# Shaping a nanobody against a DUF924 protein

Our target was a bacterial DUF924 domain-containing protein: MADPVEVLDFWLGEVGPAGWYAGGDELDAEVRQRFAEAWQAALGGGLEHWVEGTVATLAYIVLTDQMPRNMFRGTAEAFASDPLALAAARAALAAGWDMNAPEPERQFFYMPFEHSENAEDQALAVQLMTERLASDPEMALHARAHQAIIARFGRFPSRNDALGRETTPDEAVFLAEGGYGAVVRSLGG

The starting nanobody, numbered sequentially like the target, was: EVQLVESGGGLVQAGGSLRLFCAASGFPLGNYFVAWLRQAPGKRREWVALISIFSKAYYADSVKDRFTISRDNAKNTVSLQMNSLKPEDTAIYFCARAEEGAIDLWGQGTQVTVSS

This is the structural model for those sequences.
Amino acid sequence: MADPVEVLDFWLGEVGPAGWYAGGDELDAEVRQRFAEAWQAALGGGLEHWVEGTVATLAYIVLTDQMPRNMFRGTAEAFASDPLALAAARAALAAGWDMNAPEPERQFFYMPFEHSENAEDQALAVQLMTERLASDPEMALHARAHQAIIARFGRFPSRNDALGRETTPDEAVFLAEGGYGAVVRSLGG
Amino acid sequence: EVQLVESGGGLVQAGGSLRLFCAASGFPLGNYFVAWLRQAPGKRREWVALISIFSKAYYADSVKDRFTISRDNAKNTVSLQMNSLKPEDTAIYFCARAEEGAIDLWGQGTQVTVSS
């Protein structure tokens, strides 16, 4: 089973921004092959001891927030460990562990808040991305786009099919008009 | 109805240059991250370059300082300037759009052949 160093060496060293922002079927298969067992252990409560210090907590957040989105695209499992990632992110903020990580990897401490369907978490994500990721102003624009969607709908309409949620007429219009990417671009331009 | 079409491939001598274009139809390409990937004969497809919605560029180590990705939202295109080409750059080059870490549309590809 993978350990925290293996998670981070892969995600930060092998994958990098190309994989973070573009993805790919081959990356998804590699993540699934190498980290699905560790993810199952985390989901079952077996990896709570990783939530200690900057490195192990960052690895736990990547494993529970990022990697399921690669392993389980289009299904509810992609989001199943989001509550675990969010709790770890709160612990990291309370302890100040996020600030020990440099940019760009610091961003992953804040992604669980950005992924939350709770408006207060969204406001915190915008604040953190703006204040603590100054080297990449696009991060704050992405956070504001997420916040705008939650402010409008109370949820992310793009998840509706994966979660078996009925799409409302207003959400269908939003999705048809370009969805997330259109919102991001409008905020930057 | 939506598609990406690559152009600009061909045969070039080692040390030469080519410029590839990726043209989008049916949607505004400016709403997406755009990647160039390539597949050499008998090899797996590998990423080459990526450009963000606001034109931040990322490159594979093997092409860094030789290739430049850029976007022109007014023309609905992304381009890849390839300089100092080497025989190992020979491949089919694909453009792809991505959103939130997922590619969901591919072009058909354009062949680049670099002769020694």

Every structure here was modelled, so each binding outcome was a prediction rather than a measurement.

## Trial 1: F54Y/I103L

With F54Y/I103L, computed binding went down sharply. In CDR2, Y54 gained hydrogen bonds to the backbone of target G188 and G189 but gave up phenylalanine's packing against V184 and R185. In CDR3, L103 moved its backbone hydrogen bond from target A22 to G23, while the binder's E99 and E100 lost contacts nearby. Either swap could have been responsible.

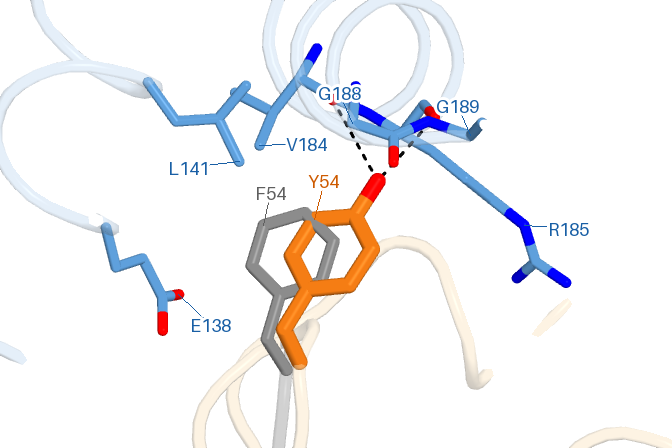
F54Y, with the old side chain gray, the new one orange, and target residues including V184, R185 and G188 blue. Here and below, any dashes link polar atoms that lie close in one sampled model; the text counts only contacts that most of the models share.

## Trial 2: A98Y

A98Y, in CDR3, sent computed binding far down. The alanine had rested against target A22, and with tyrosine the nanobody could not be placed reliably. There was probably too little room for a ring.

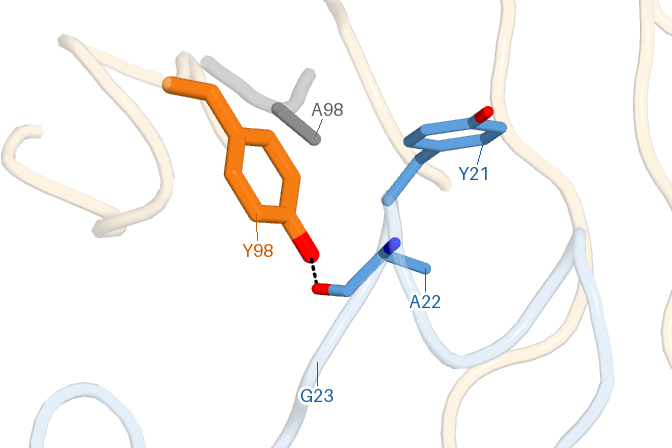
A98Y beside target Y21, A22 and G23.

## Trial 3: L50I/Y58D

Computed binding also fell steeply with L50I/Y58D, leaving no dependable pose. Both CDR2 residues had leaned on target Y21, and Y58 on P17 too. A reshaped aliphatic side chain and a carboxylate plausibly suited those rings less well.

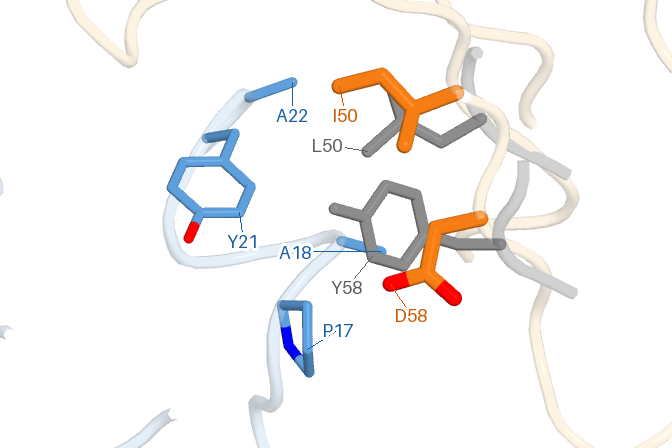
L50I/Y58D near target P17, A18 and Y21.

## Trial 4: E100Y

Back in CDR3, E100Y drove computed binding far down. The glutamate had lain against target Y180, so you might have expected a second ring to stack there. The model gave no convincing arrangement, however, and the cause stayed unclear.

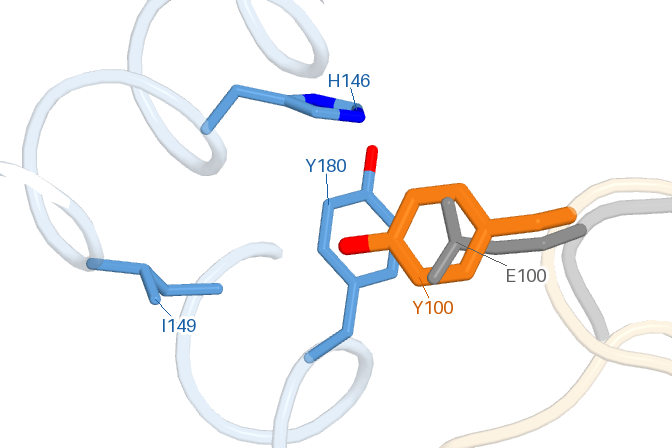
E100Y with target H146, I149 and Y180.

## Trial 5: Y58K

With Y58K, computed binding went down. Lysine still reached target P17 but lost Y21, and a new contact between binder I103 and target G23 did not compensate. This single swap suggested that the ring at 58 mattered for covering target Y21.

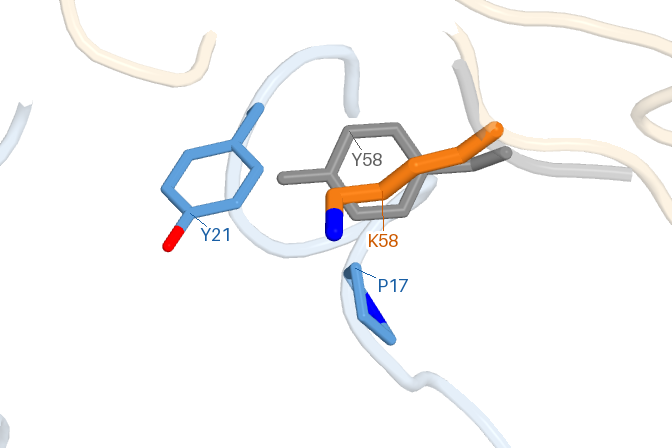
Y58K next to target P17 and Y21.

## Trial 6: N31D/L50N

N31D/L50N brought a large drop in computed binding, and the pose became uncertain. In CDR1, N31 had touched target G181 and A182, while the binder's L50 had covered target Y21. Losing that hydrophobic cover was one possible cause, and the new charge at 31 another.

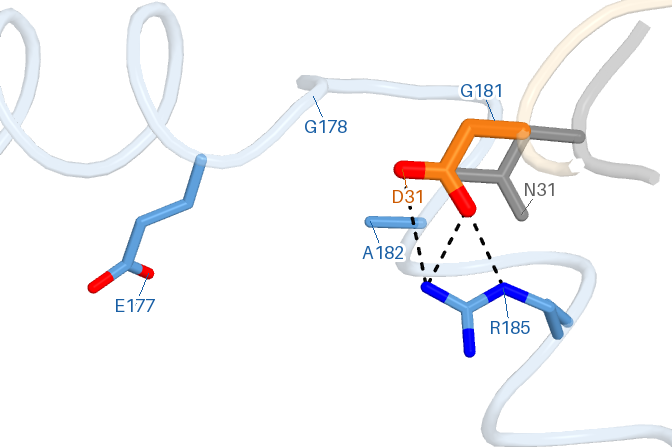
N31D near target E177, G181, A182 and R185.

## Trial 7: G101Y

G101Y left computed binding about level, so the baseline stayed. This CDR3 glycine had made backbone hydrogen bonds to target Y21, G23 and R73. Tyrosine kept only the G23 bond and packed against Y21, while binder E99 lost its bond to target G181. The added packing may have offset the missing bonds.

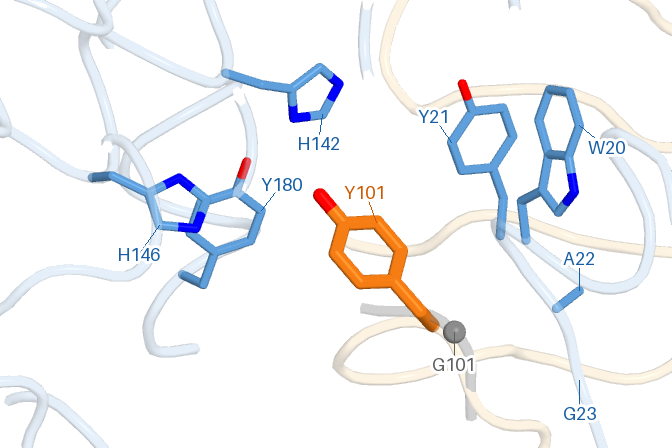
G101Y among target W20, Y21, G23 and H142.

## Trial 8: P28R/Y58E

After P28R/Y58E, computed binding went down heavily, with no trustworthy pose. P28 in CDR1 had only grazed target R185, and arginine there risked repulsion. Glutamate at 58 again removed the ring from target P17 and Y21. The two effects could not be separated.

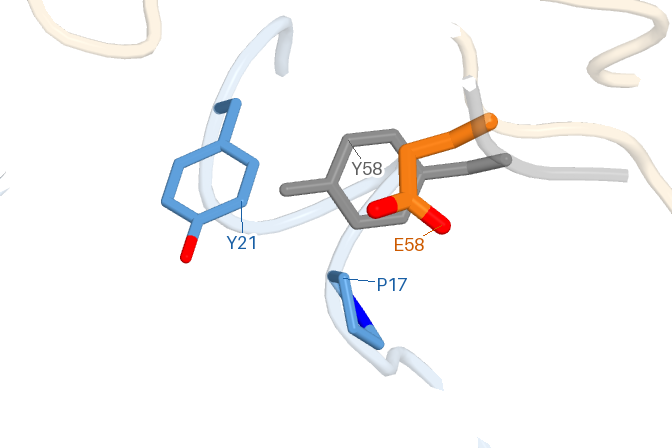
Y58E beside target P17 and Y21.

## Trial 9: P28T

With P28T, computed binding went up, and this design became the baseline. Threonine merely brushed target R185, just as proline had, so the contacts did not explain the gain. Releasing proline's backbone constraint may have helped CDR1 settle.

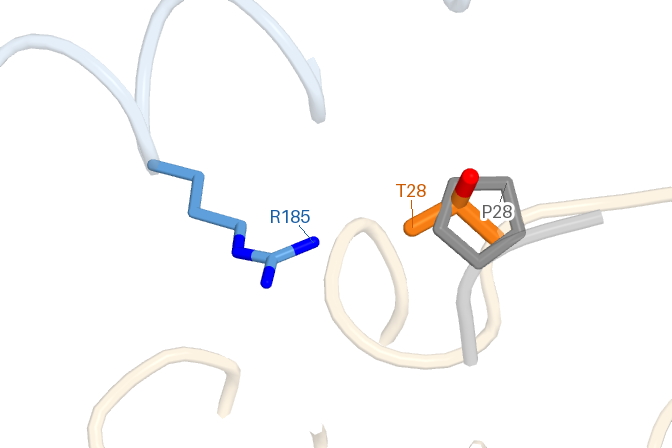
P28T with target R185.

## Trial 10: N31W

On that baseline, N31W took computed binding down. Tryptophan kept asparagine's contacts with target G181 and A182 and spread onto E177, G178 and R185. A wider footprint was therefore not enough, perhaps because the bulky double ring fitted awkwardly against this helix.

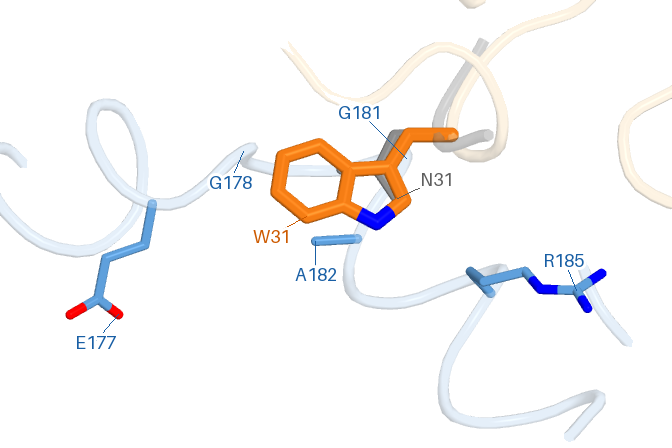
N31W alongside target E177, G178, G181, A182 and R185.

## Trial 11: F54A/I103V

F54A/I103V moved computed binding up, and both swaps joined the baseline. A54 touched only target E138, giving up L141, V184, R185 and G188. V103 held target A22 and the backbone bond to G23, as isoleucine had in the previous baseline.

Elsewhere, the binder's framework N73 met target R185, and binder E100 traded packing against target Y180 for a backbone hydrogen bond to target R73. Smaller side chains may have let the nanobody reseat itself, though neither swap was tested alone.

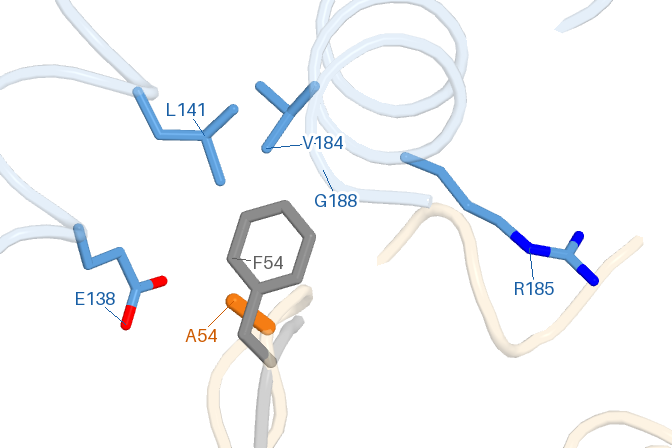
F54A with target E138, L141, V184 and R185.

## Trial 12: N31Y/D104N

Computed binding went up with N31Y/D104N, and both swaps were carried forward. Y31 added target G178 and R185 to asparagine's contacts, and binder A54 picked up target G189. Position 104 in CDR3 made no lasting contact before or after. A single ring lying over the helix's small residues offered a plausible explanation, but removing the charge at 104 could also have helped.

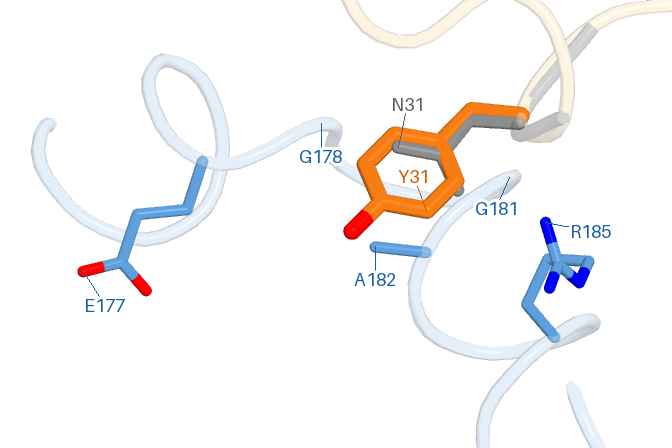
N31Y near target G178, G181, A182 and R185.

## Trial 13: Y31L/G101V

Y31L/G101V pushed computed binding far down, and no reliable complex emerged. Leucine removed the ring that had stretched from target G178 to R185. Valine put a branch beside the backbone that had bonded to target G23. Since tyrosine had been tolerated at 101, any trouble there more likely came from branching than from size.

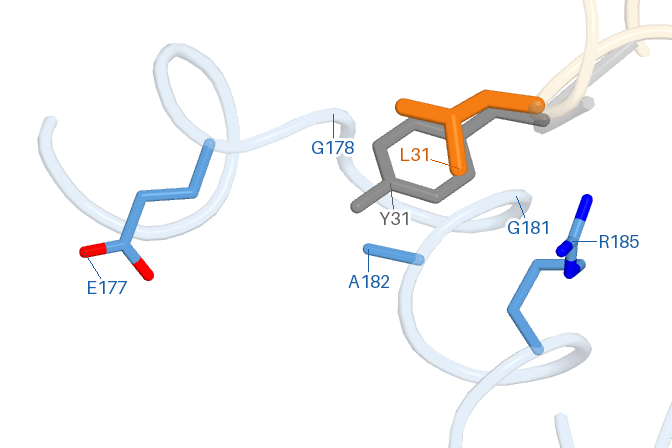
Y31L beside target G178, G181, A182 and R185.

## Trial 14: Y31D/A54R

With Y31D/A54R, computed binding dropped steeply. D31 formed a salt bridge with target R185 but lost G178. R54 reached target L141 and hydrogen-bonded to E138 and G188. These polar gains apparently could not repay losing the ring at 31, restoring bulk at 54, or both.

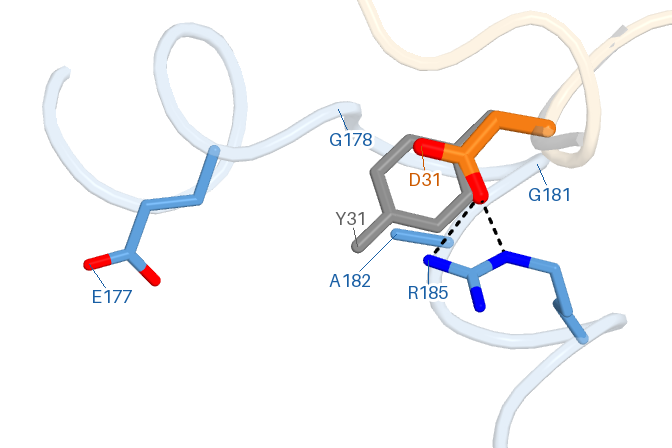
Y31D with target G178, G181, A182 and R185.

## Trial 15: Y31D/F33Y

The CDR1 pair Y31D/F33Y brought computed binding down. D31 again exchanged target G178 for the R185 salt bridge. Y33 kept phenylalanine's packing against target Y21 and H142 and added a hydrogen bond to H142. The missing ring at 31 was the likelier cost, although F33Y was never tried alone.

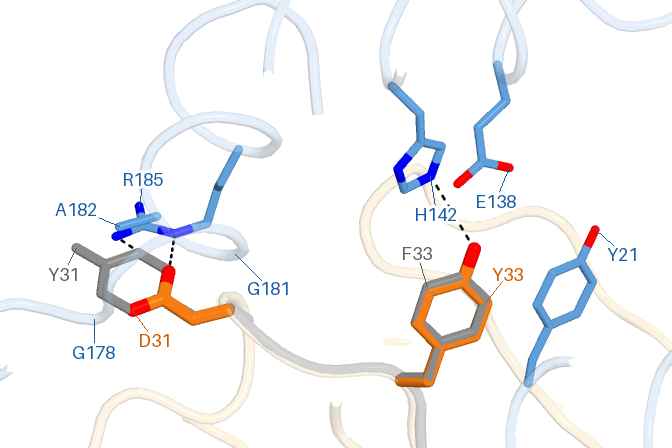
Y31D/F33Y among target Y21, H142, G178 and R185.

## Trial 16: Y31F

Computed binding held roughly steady with Y31F, and the baseline kept its tyrosine. Phenylalanine covered the same target residues, G178, G181, A182 and R185, which suggested that the hydroxyl contributed little.

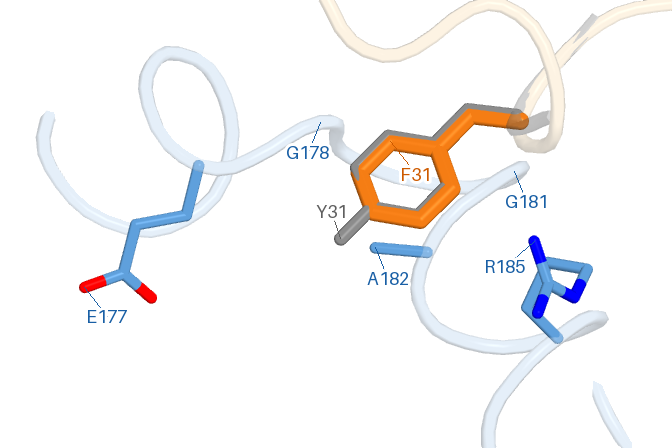
Y31F next to target G178, G181, A182 and R185.

## What this target wanted

The best design carried P28T/N31Y/F54A/I103V/D104N, and its computed binding stood far above the start's, with a confidently modelled interface.

Its sequence was: EVQLVESGGGLVQAGGSLRLFCAASGFTLGYYFVAWLRQAPGKRREWVALISIASKAYYADSVKDRFTISRDNAKNTVSLQMNSLKPEDTAIYFCARAEEGAVNLWGQGTQVTVSS

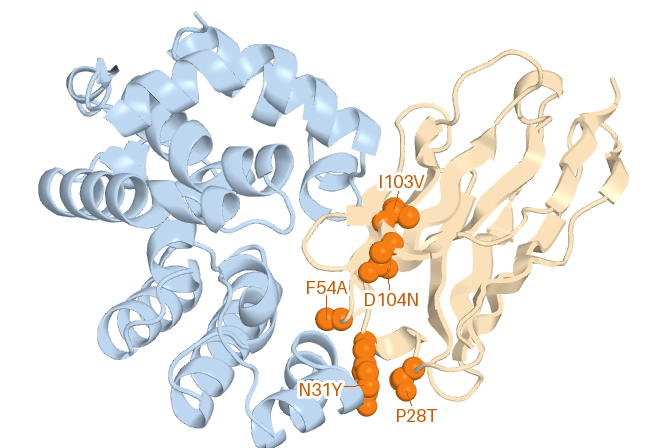
The final complex, with the target pale blue, the binder pale orange, and side chains changed from the start as orange spheres.

So what did the predictions favor? Around target Y21, they favored keeping the binder's hydrophobic F33, L50 and Y58, with the clearest evidence for the ring at 58. Against the target's stretch from G178 to R185, they preferred a single aromatic ring at binder position 31, either tyrosine or phenylalanine.

At target A22 and G23, they favored a small residue at binder 98, with backbone hydrogen bonds from 101 and 103. Threonine beat proline at 28, and alanine at 54 did well together with valine at 103. Polar links completed the modelled interface, from binder R44, S52, K56 and E100 to target E26, E138, D136 and S158, respectively.

The predictions argued against tyrosine at 98 or 100, tryptophan at 31 and charged residues at 58. Less certainly, because those swaps came in pairs, they disfavored aspartate at 31 and bulk at 54. An extra hydrogen bond or salt bridge was no guarantee that computed binding would go up.